The target is a bacterial YbjN domain-containing protein, and the binder is a nanobody (VHH).

Target sequence: MNRCTSELLESFLADYGWAFRREGDGMWKTGFRGEEQIFPLSIIMTETWISFVVQPFVDLSIDWDSWPEISRLLLELNSRATMAKFSITPEGRIELSIEVLNAAFTYESFSLTMGLLGYYADSYYDEILSDLDLIGYRYSESLNLMT

Starting nanobody: QVQLVESGGGLVQPGGSLRLSCVASGFSGDSYMFHDFGWFRQAPGKEREGLSRIDGLFGGSTSYSDSVKGRFTISRDNAKNTVYLQMNSLKPEDTAVYYCARIKPRVRTGGYKYYWGQGTQVTVSS

Backbone model:
Amino acid sequence: MNRCTSELLESFLADYGWAFRREGDGMWKTGFRGEEQIFPLSIIMTETWISFVVQPFVDLSIDWDSWPEISRLLLELNSRATMAKFSITPEGRIELSIEVLNAAFTYESFSLTMGLLGYYADSYYDEILSDLDLIGYRYSESLNLMT
Amino acid sequence: QVQLVESGGGLVQPGGSLRLSCVASGFSGDSYMFHDFGWFRQAPGKEREGLSRIDGLFGGSTSYSDSVKGRFTISRDNAKNTVYLQMNSLKPEDTAVYYCARIKPRVRTGGYKYYWGQGTQVTVSS
């Protein structure tokens, strides 16, 4: 099978046991429970790529003046990551993402990708929150209120 | 919530062998295979000592303290979410409570954060 269809991707999500919502052509919304919070996940499929994006990774926006401090941590984390990356959007939101080739995409590679996202999310979430706290941001999320 | 449960401890004579198991649960999906684990021990009145470490899928390596190198072997079965410690040529000095740990590296501060199991007693005596 050379390319993943929408139907094949939806079958992978169903076999993995996750509920999802299709949001137009080539986009799905889902999420997973990590150790400390629920992470929203978008899956975006194009002709060449399937993108798995935890967005946002932390439910807050970072103003421009604070980007240098958090960016240093994110770059250090990226230097240790395989296949995955942290980024900051123009709106100042941190994301965690993996992109894979659409061609020859299998359930095994789907499952591995979901495991990688879970691993990096759980591995680094607390350090990112601690760094944000050190630079003066208070984290708050509707599901898991910070105390 | 991640939980680690050790088993396989007991009483054994010097020169004997034991295999410890550590079953991990609470990991999201298939993420278990990427996490690092280790075995530690603590004898009465002593500090907890690191014995062996096994990296997740990315590292694929193992390491051992000098005190157990050549006698102990760490391994893992990712399909069963289980880490093992094969202990051969046991000595009375190996008597301790043995702990499985999940090892999480700290980037900003360096070092590691450990998540411990409950421990299993190993007693080596004639």
């Amino acid at each position: 099978m050379n390319r993943c269809t929408s139907e094949l991707l939806e079958s992978f999500l169903a076999d993995y046991g996750w509920a999802f919502r299709r949001e137009g052509d080539g986009m799905w919304k889902t999420g997973f429970r990590g150790e400390e919070q629920i992470f929203p996940l978008s899956i975006i499929m194009t002709e060449t790529w399937i993108s798995f994006v935890v967005q946002p990774f932390v439910d807050l926006s970072i103003d421009w003046d604070s980007w240098p401090e958090i960016s240093r941590l994110l770059l250090e984390l990226n230097s240790r990551a395989t296949m995955a990356k942290f980024s900051i959007t123009p709106e100042g939101r941190i994301e965690l993402s993996i992109e894979v080739l659409n061609a020859a995409f299998t359930y095994e590679s789907f499952s591995l990708t979901m495991g990688l996202l879970g691993y990096y999310a759980d591995s680094y979430y607390d350090e990112i929150l601690s760094d944000l706290d050190l630079i003066g941001y208070r984290y708050s999320e509707s599901l898991n209120l910070m105390t | 919530q991640v939980q680690l449960v050790e088993s396989g401890g007991g009483l054994v004579q010097p020169g004997g062998s034991l295999r410890l198991s550590c079953v991990a649960s609470g990991f999201s999906g298939d993420s278990y295979m990427f996490h690092d684990f280790g075995w530690f021990r603590q004898a009465p009145g002593k500090e907890r000592e690191g014995l062996s470490r096994i990296d997740g899928l990315f590292g694929g390596s193992t390491s051992y303290s000098d005190s157990v190198k050549g006698r102990f072997t760490i391994s893992r079965d990712n399909a069963k979410n289980t880490v093992y410690l094969q202990m051969n040529s046991l000595k009375p000095e190996d008597t301790a409570v043995y702990y499985c740990a999940r090892i999480k590296p700290r980037v900003r501060t360096g070092g590691y954060k450990y998540y411990w199991g409950q421990g299993t007693q190993v007693t080596v005596s004639s």

The site is mostly helical. One stretch of the target runs from Leu112, Gly115, Leu116 and Tyr119 to the acidic Asp122, Asp126, Glu127 and Asp131. Nearby lie Tyr16, a loop bearing Glu35, and a helix carrying Leu73, Glu76, Leu77 and Arg80. Both chains are numbered sequentially, without an antibody numbering scheme. All structures and outcomes here are predicted rather than measured, so real binding may differ.

## Trial 1: V107Q

Val107, in the binder's CDR3, rests against target Leu73, Glu76, Leu77 and Arg80, and its backbone hydrogen-bonds to Glu127. With glutamine in its place, computed binding goes down sharply, and the starting design remains the running best. The variant cannot be reliably placed on the target, so its contacts are unknown. A longer, polar side chain probably fits poorly among the leucines.

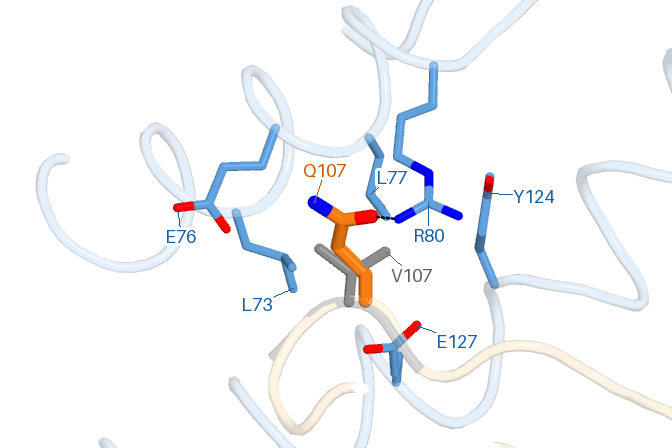
V107Q, with the old side chain in gray, the new one in orange, and target residues including Leu73, Leu77 and Arg80 in blue. These views use one predicted model apiece and draw its polar contacts as dashes; the text goes by what most predictions agree on, which may be fewer bonds.

## Trial 2: R102K

Lysine replaces CDR3 Arg102, which forms a salt bridge with target Glu35. Expected affinity is about the same, and arginine stays. Lysine preserves the bridge and binder Tyr115 adds a hydrogen bond to Glu35, suggesting that either basic side chain suits this loop.

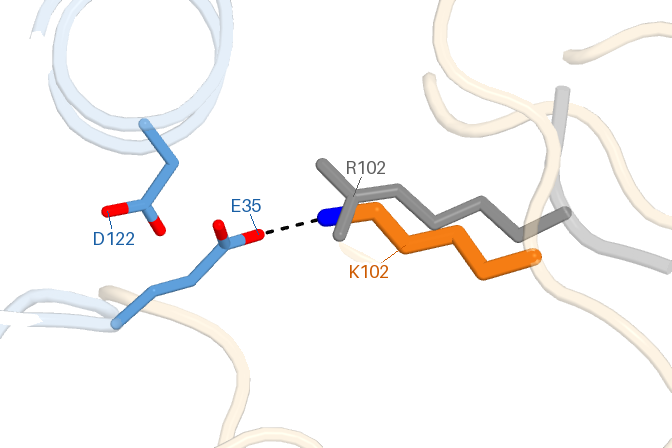
R102K beside target Glu35 and Asp122.

## Trial 3: M33R

Met33 in CDR1, which leans on target Leu112, becomes arginine. The replacement is predicted to improve binding and enters the running best. Arginine only grazes target Ser111 and Leu112, so direct contacts do not explain the gain. The position may be fairly exposed, where a polar side chain would be better accommodated.

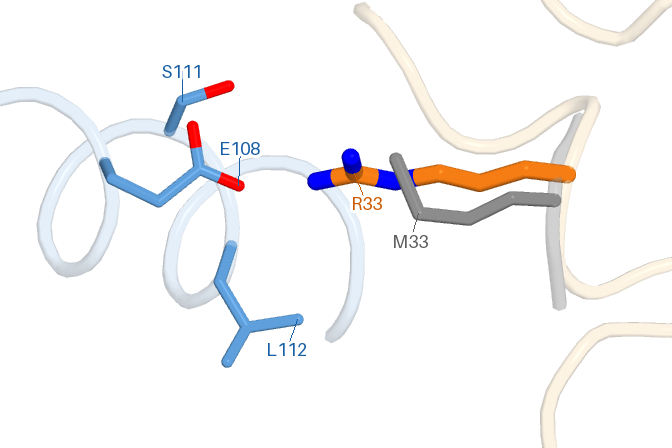
M33R near target Glu108, Ser111 and Leu112.

## Trial 4: F34I

The ring of CDR1 Phe34 lies across target Leu112, Gly115, Leu116 and Tyr119. Exchanging it for isoleucine is expected to reduce affinity greatly, so phenylalanine is retained. Isoleucine no longer reaches Leu112, although binder Arg33 now does, and CDR2 Phe58 parts from Tyr119. Glycine leaves a shallow hollow on a helix, which a broad ring likely covers better than a small branched chain.

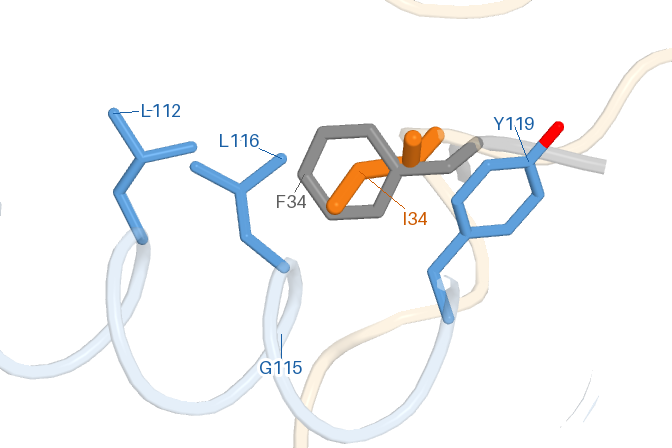
F34I with target Leu112, Gly115, Leu116 and Tyr119.

## Trial 5: R108L

In the running best, CDR3 Arg108 forms salt bridges with target Glu69 and Asp131, touches Leu73, and has a backbone hydrogen bond to Glu127. Leucine leaves computed binding roughly level and is not adopted. It keeps the backbone bond and nestles against Leu73, Glu127 and Asp131. This packing may offset the lost salt bridges.

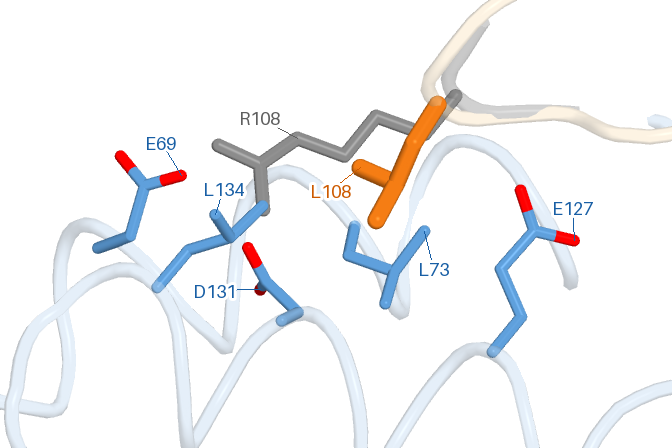
R108L among target Glu69, Leu73, Glu127 and Asp131.

## Trial 6: D30N

Asp30 in CDR1 hydrogen-bonds to target Ser111 and, through its backbone, to Tyr16. Its neutral counterpart, asparagine, makes little difference to predicted binding, and the running best stands. Asn30 touches Tyr16 but makes neither bond, which suggests that those bonds and the charge bring little net benefit.

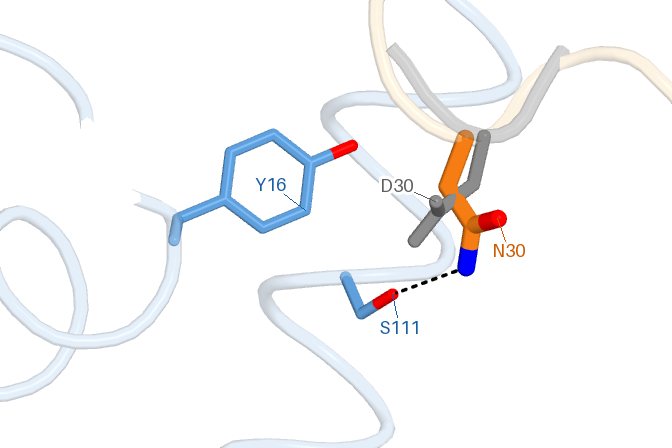
D30N next to target Tyr16 and Ser111.

## Trial 7: R106Q

CDR3 Arg106 pairs with target Asp126 and Glu127 and donates a hydrogen bond to the Ser123 backbone. The glutamine variant is expected to bind about as well and is not carried forward. Gln106 merely brushes the acids, and binder Phe58 loses touch with target Leu116 and Tyr119. Surface salt bridges compete with water, perhaps explaining why these prove dispensable.

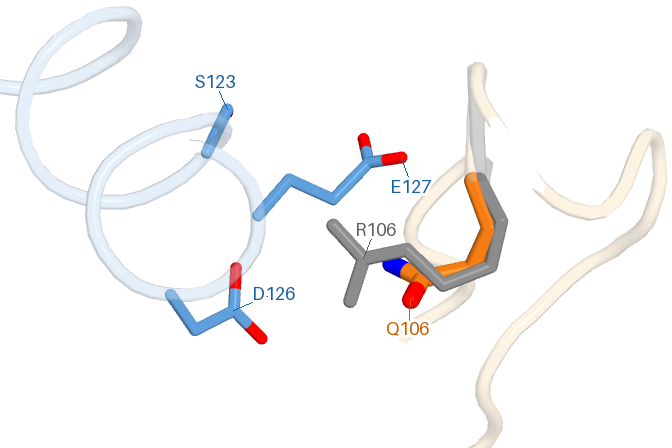
R106Q alongside target Ser123, Asp126 and Glu127.

## Trial 8: R33Y

Tyrosine takes the place of binder Arg33, which is in only faint contact with target Ser111 and Leu112. This is predicted to impair binding, and arginine remains. The ring finds no stable partner on the target. Together with the methionine result, this hints that bulky, largely nonpolar side chains are unsuited to the position.

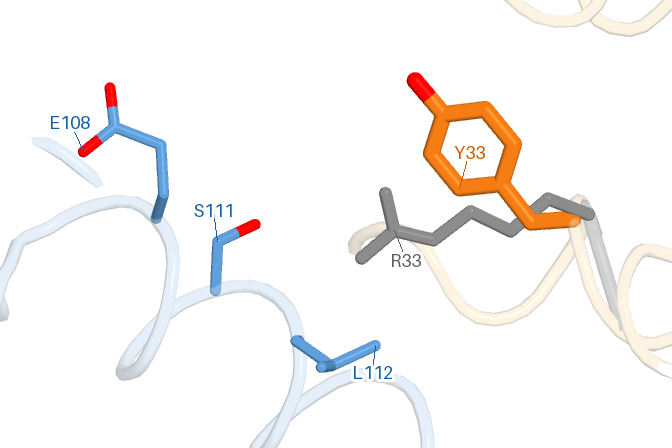
R33Y near target Glu108, Ser111 and Leu112.

## Trial 9: S31M

Ser31, a small CDR1 residue, sits against target Tyr119. Computed binding goes down when it becomes methionine, so the replacement is dropped. Met31 meets target Gly118 instead, and binder Phe58 also loses Tyr119. The longer chain may disturb how the nanobody seats on this helix, at a cost that a new salt bridge from binder Arg102 to target Asp122 does not repay.

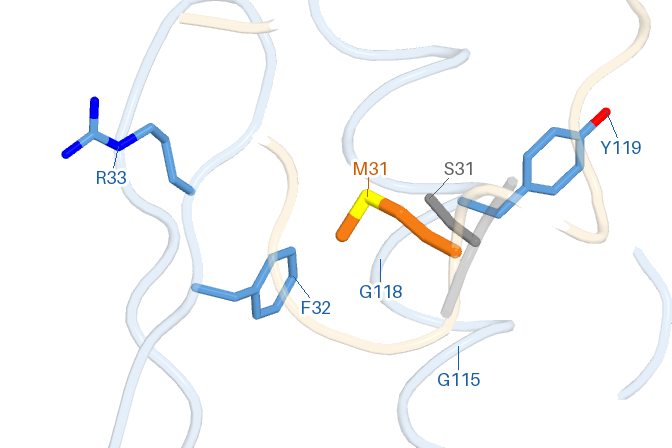
S31M with target Gly115, Gly118 and Tyr119.

## Trial 10: R33N

Binder Arg33, at the fringe of target Ser111 and Leu112, is now shortened to asparagine. Predicted affinity holds steady, and the running best keeps arginine. Asn33 has no lasting contact with the target. The earlier gain over methionine therefore seems to owe more to polarity than to positive charge.

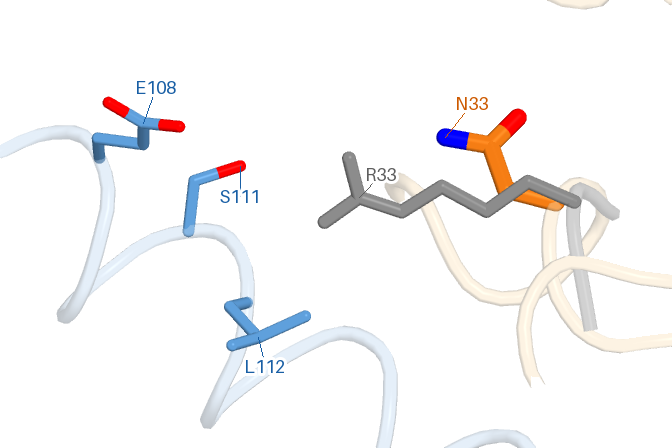
R33N beside target Glu108, Ser111 and Leu112.

## Trial 11: H35V

His35 in CDR1 touches target Tyr119. Valine brings no appreciable change in computed binding and is set aside. It maintains the contact with Tyr119, while binder Arg33 settles against target Leu112. Simple packing appears to be enough here, without histidine's ring or polar atoms.

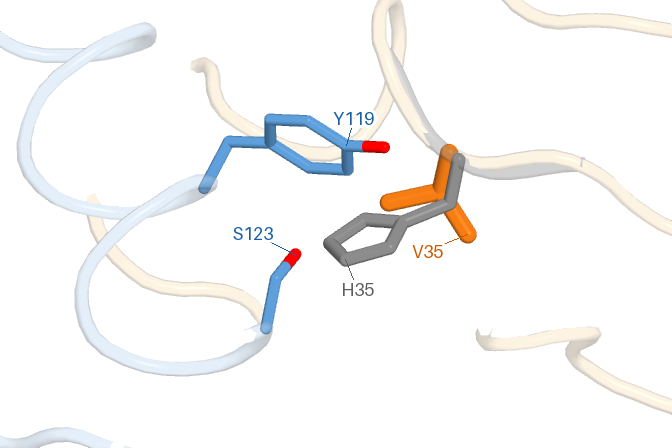
H35V next to target Tyr119 and Ser123.

## Trial 12: V107A

Alanine trims CDR3 Val107, which contacts target Glu76, Leu77 and Arg80 and bonds through its backbone to Glu127. The result is expected to be a weaker binder, and valine stays. Ala107 makes backbone hydrogen bonds to Arg80 and Glu127 and touches Tyr124, but leaves Glu76 and Leu77. Binder Arg106 loses its bridge to Asp126, and Arg108 its backbone bond to Glu127. A methyl group is probably too small to fill the space and steady the loop.

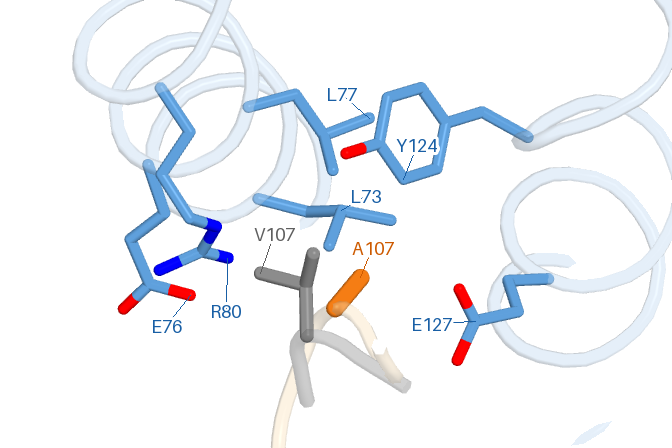
V107A among target Glu76, Leu77, Arg80, Tyr124 and Glu127.

## Trial 13: R102N

This replacement removes the charge of CDR3 Arg102, the salt-bridge partner of target Glu35. Binding is predicted to be much the same, so the running best is unchanged. Asn102 makes no consistent target contact, while binder Ser28 and His35 pick up target Asp122 and some other contacts lapse. Either the bridge matters little or the rearrangement compensates for it.

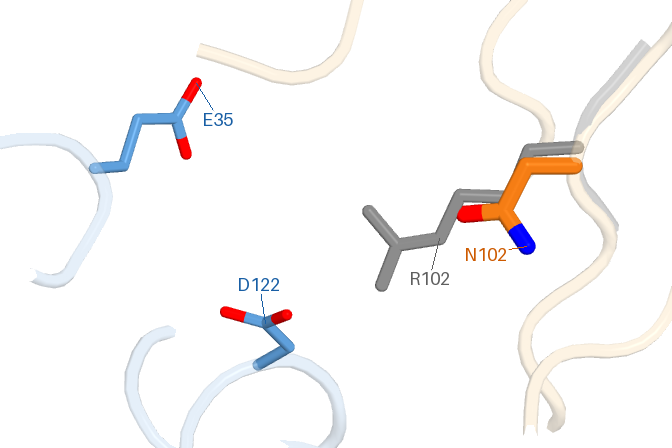
R102N with target Glu35 and Asp122.

## Trial 14: G29V

Gly29 in CDR1 has no side chain and only skims target Tyr16. Valine is predicted to boost binding and joins M33R in the running best. Val29 reaches target Trp18, Phe32 and Gly115. Covering this nonpolar surface plausibly outweighs the contacts lost elsewhere, including that of binder Phe34 with target Leu112, though valine may also help by stiffening the loop.

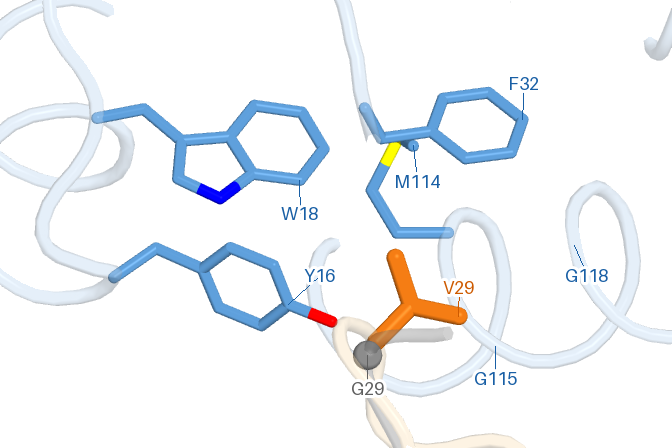
G29V near target Tyr16, Trp18, Phe32 and Gly115.

## Trial 15: K104H

CDR3 Lys104 forms a salt bridge with target Asp126, hydrogen-bonds to the Asp122 backbone and lies along Ser123. With histidine, expected affinity hardly moves, and lysine is kept. His104 retains only the Ser123 contact, while binder Val29 gains target Gly118. Binder Arg106 and Lys113 may be sufficient partners for Asp126.

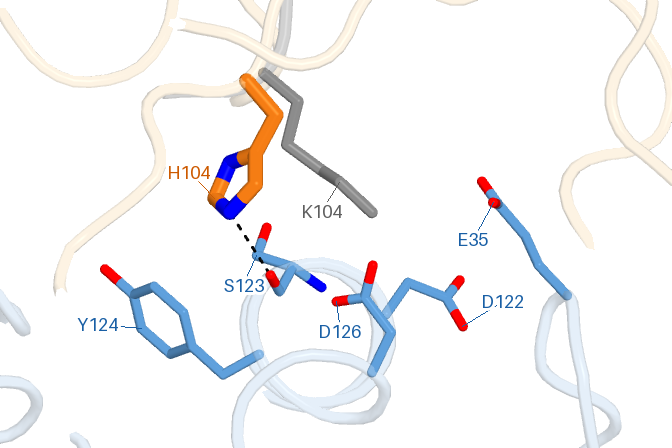
K104H alongside target Asp122, Ser123 and Asp126.

## Trial 16: D30I

Isoleucine replaces CDR1 Asp30, which is hydrogen-bonded to target Tyr16 and Ser111. The replacement is predicted to diminish binding and is discarded. Ile30 touches target Tyr16, Trp18, Met114 and Gly115, but its neighbor Val29 loses Trp18 and Phe32, and binder Ser28 loses a hydrogen bond to the backbone of target Arg33. Adjacent branched residues may crowd each other or strain the loop despite the added packing.

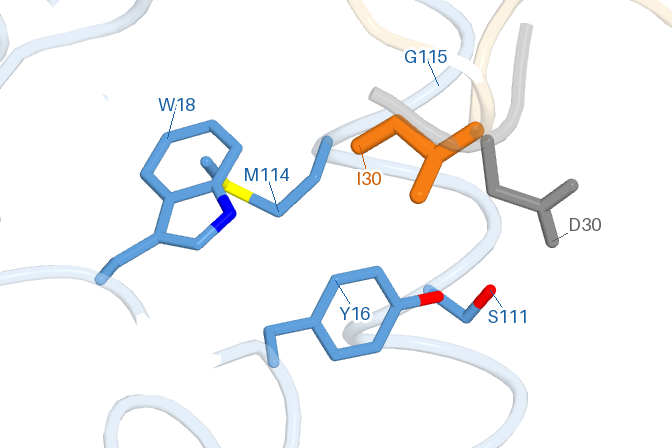
D30I among target Tyr16, Trp18, Met114 and Gly115.

## Trial 17: D30G

The same Asp30, with its bonds to target Tyr16 and Ser111, becomes glycine. This is expected to enhance affinity, and the running best now carries G29V+D30G+M33R. Gly30 makes only glancing contact with target Tyr16 and Gly115. Elsewhere in the binder, Val29 gains a backbone hydrogen bond to Tyr16, Ser28 switches its bond from target Arg33 to Asp122, and framework Val2 regains Glu35.

Val29 again leaves Trp18 and Phe32, so that loss alone cannot explain the isoleucine result. Glycine's small size and flexibility probably let CDR1 settle in a way that aspartate, asparagine and isoleucine do not.

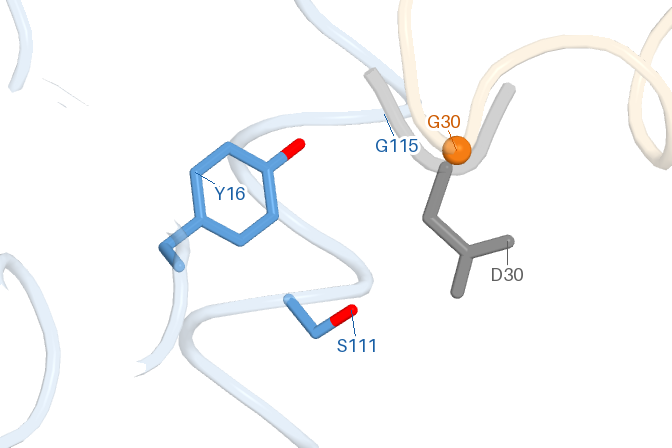
D30G beside target Tyr16, Ser111 and Gly115.

## Trial 18: V107L

CDR3 Val107 now sits among target Glu76, Leu77, Arg80 and Tyr124, its backbone still bonded to Glu127. With leucine, one carbon larger, computed binding goes down, and valine is retained. Leu107 keeps the backbone bond and most of the packing, but trades Glu76 for Glu127, and binder Lys113 loses its salt bridge to target Asp126. Given the glutamine and alanine results, this pocket appears to select for size and shape as well as nonpolar character.

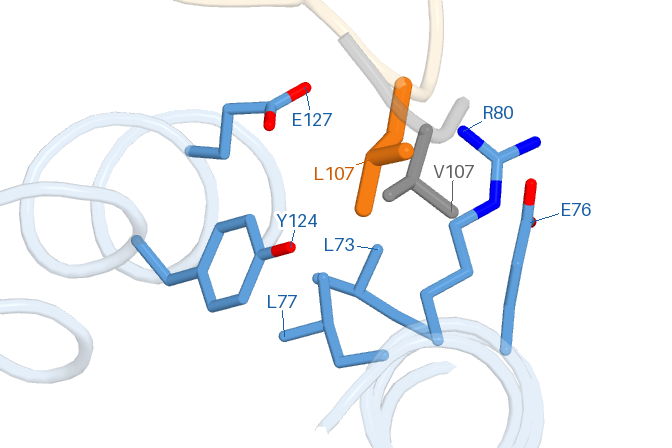
V107L with target Glu76, Leu77, Arg80, Tyr124 and Glu127.

## The final design

The overall best is G29V+D30G+M33R, with every replacement in CDR1. It is expected to be a much stronger binder than the starting nanobody, and its interface is predicted with confidence.

Final sequence: QVQLVESGGGLVQPGGSLRLSCVASGFSVGSYRFHDFGWFRQAPGKEREGLSRIDGLFGGSTSYSDSVKGRFTISRDNAKNTVYLQMNSLKPEDTAVYYCARIKPRVRTGGYKYYWGQGTQVTVSS

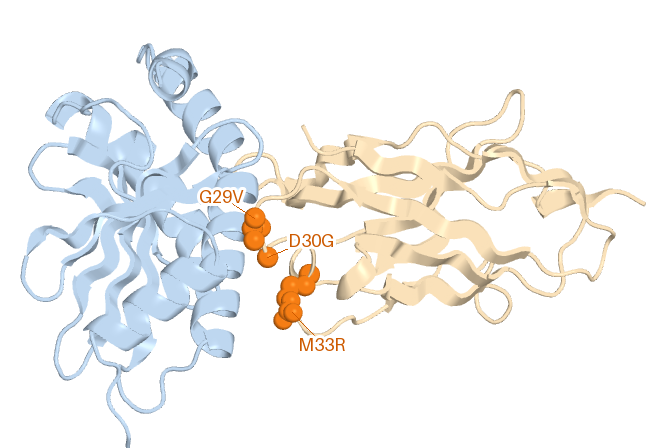
The final complex, with the target in pale blue, the binder in pale orange, and the side chains changed by G29V+D30G+M33R as orange spheres.

## What the target wants

The predictions favor a binder with two well-fitted nonpolar anchors: an aromatic ring at position 34, over target Gly115, Leu116 and Tyr119, and a compact valine at 107, between Leu77, Arg80 and Tyr124. Around the ring, they favor valine at 29 near target Tyr16, glycine at 30, a small residue such as serine at 31, and a polar one such as arginine or asparagine at 33.

The basic CDR3 residues at 102, 104, 106 and 108 complement the target's acids, yet each can be replaced singly with little change in computed binding, as can binder His35. Removing several charges together is untested.

The replacements to avoid, by these predictions, are above all isoleucine at 34 and glutamine at 107. Also disfavored are shrinking or enlarging the valine at 107 and placing bulky, largely nonpolar side chains at 30, 31 or 33, even when they bring new contacts.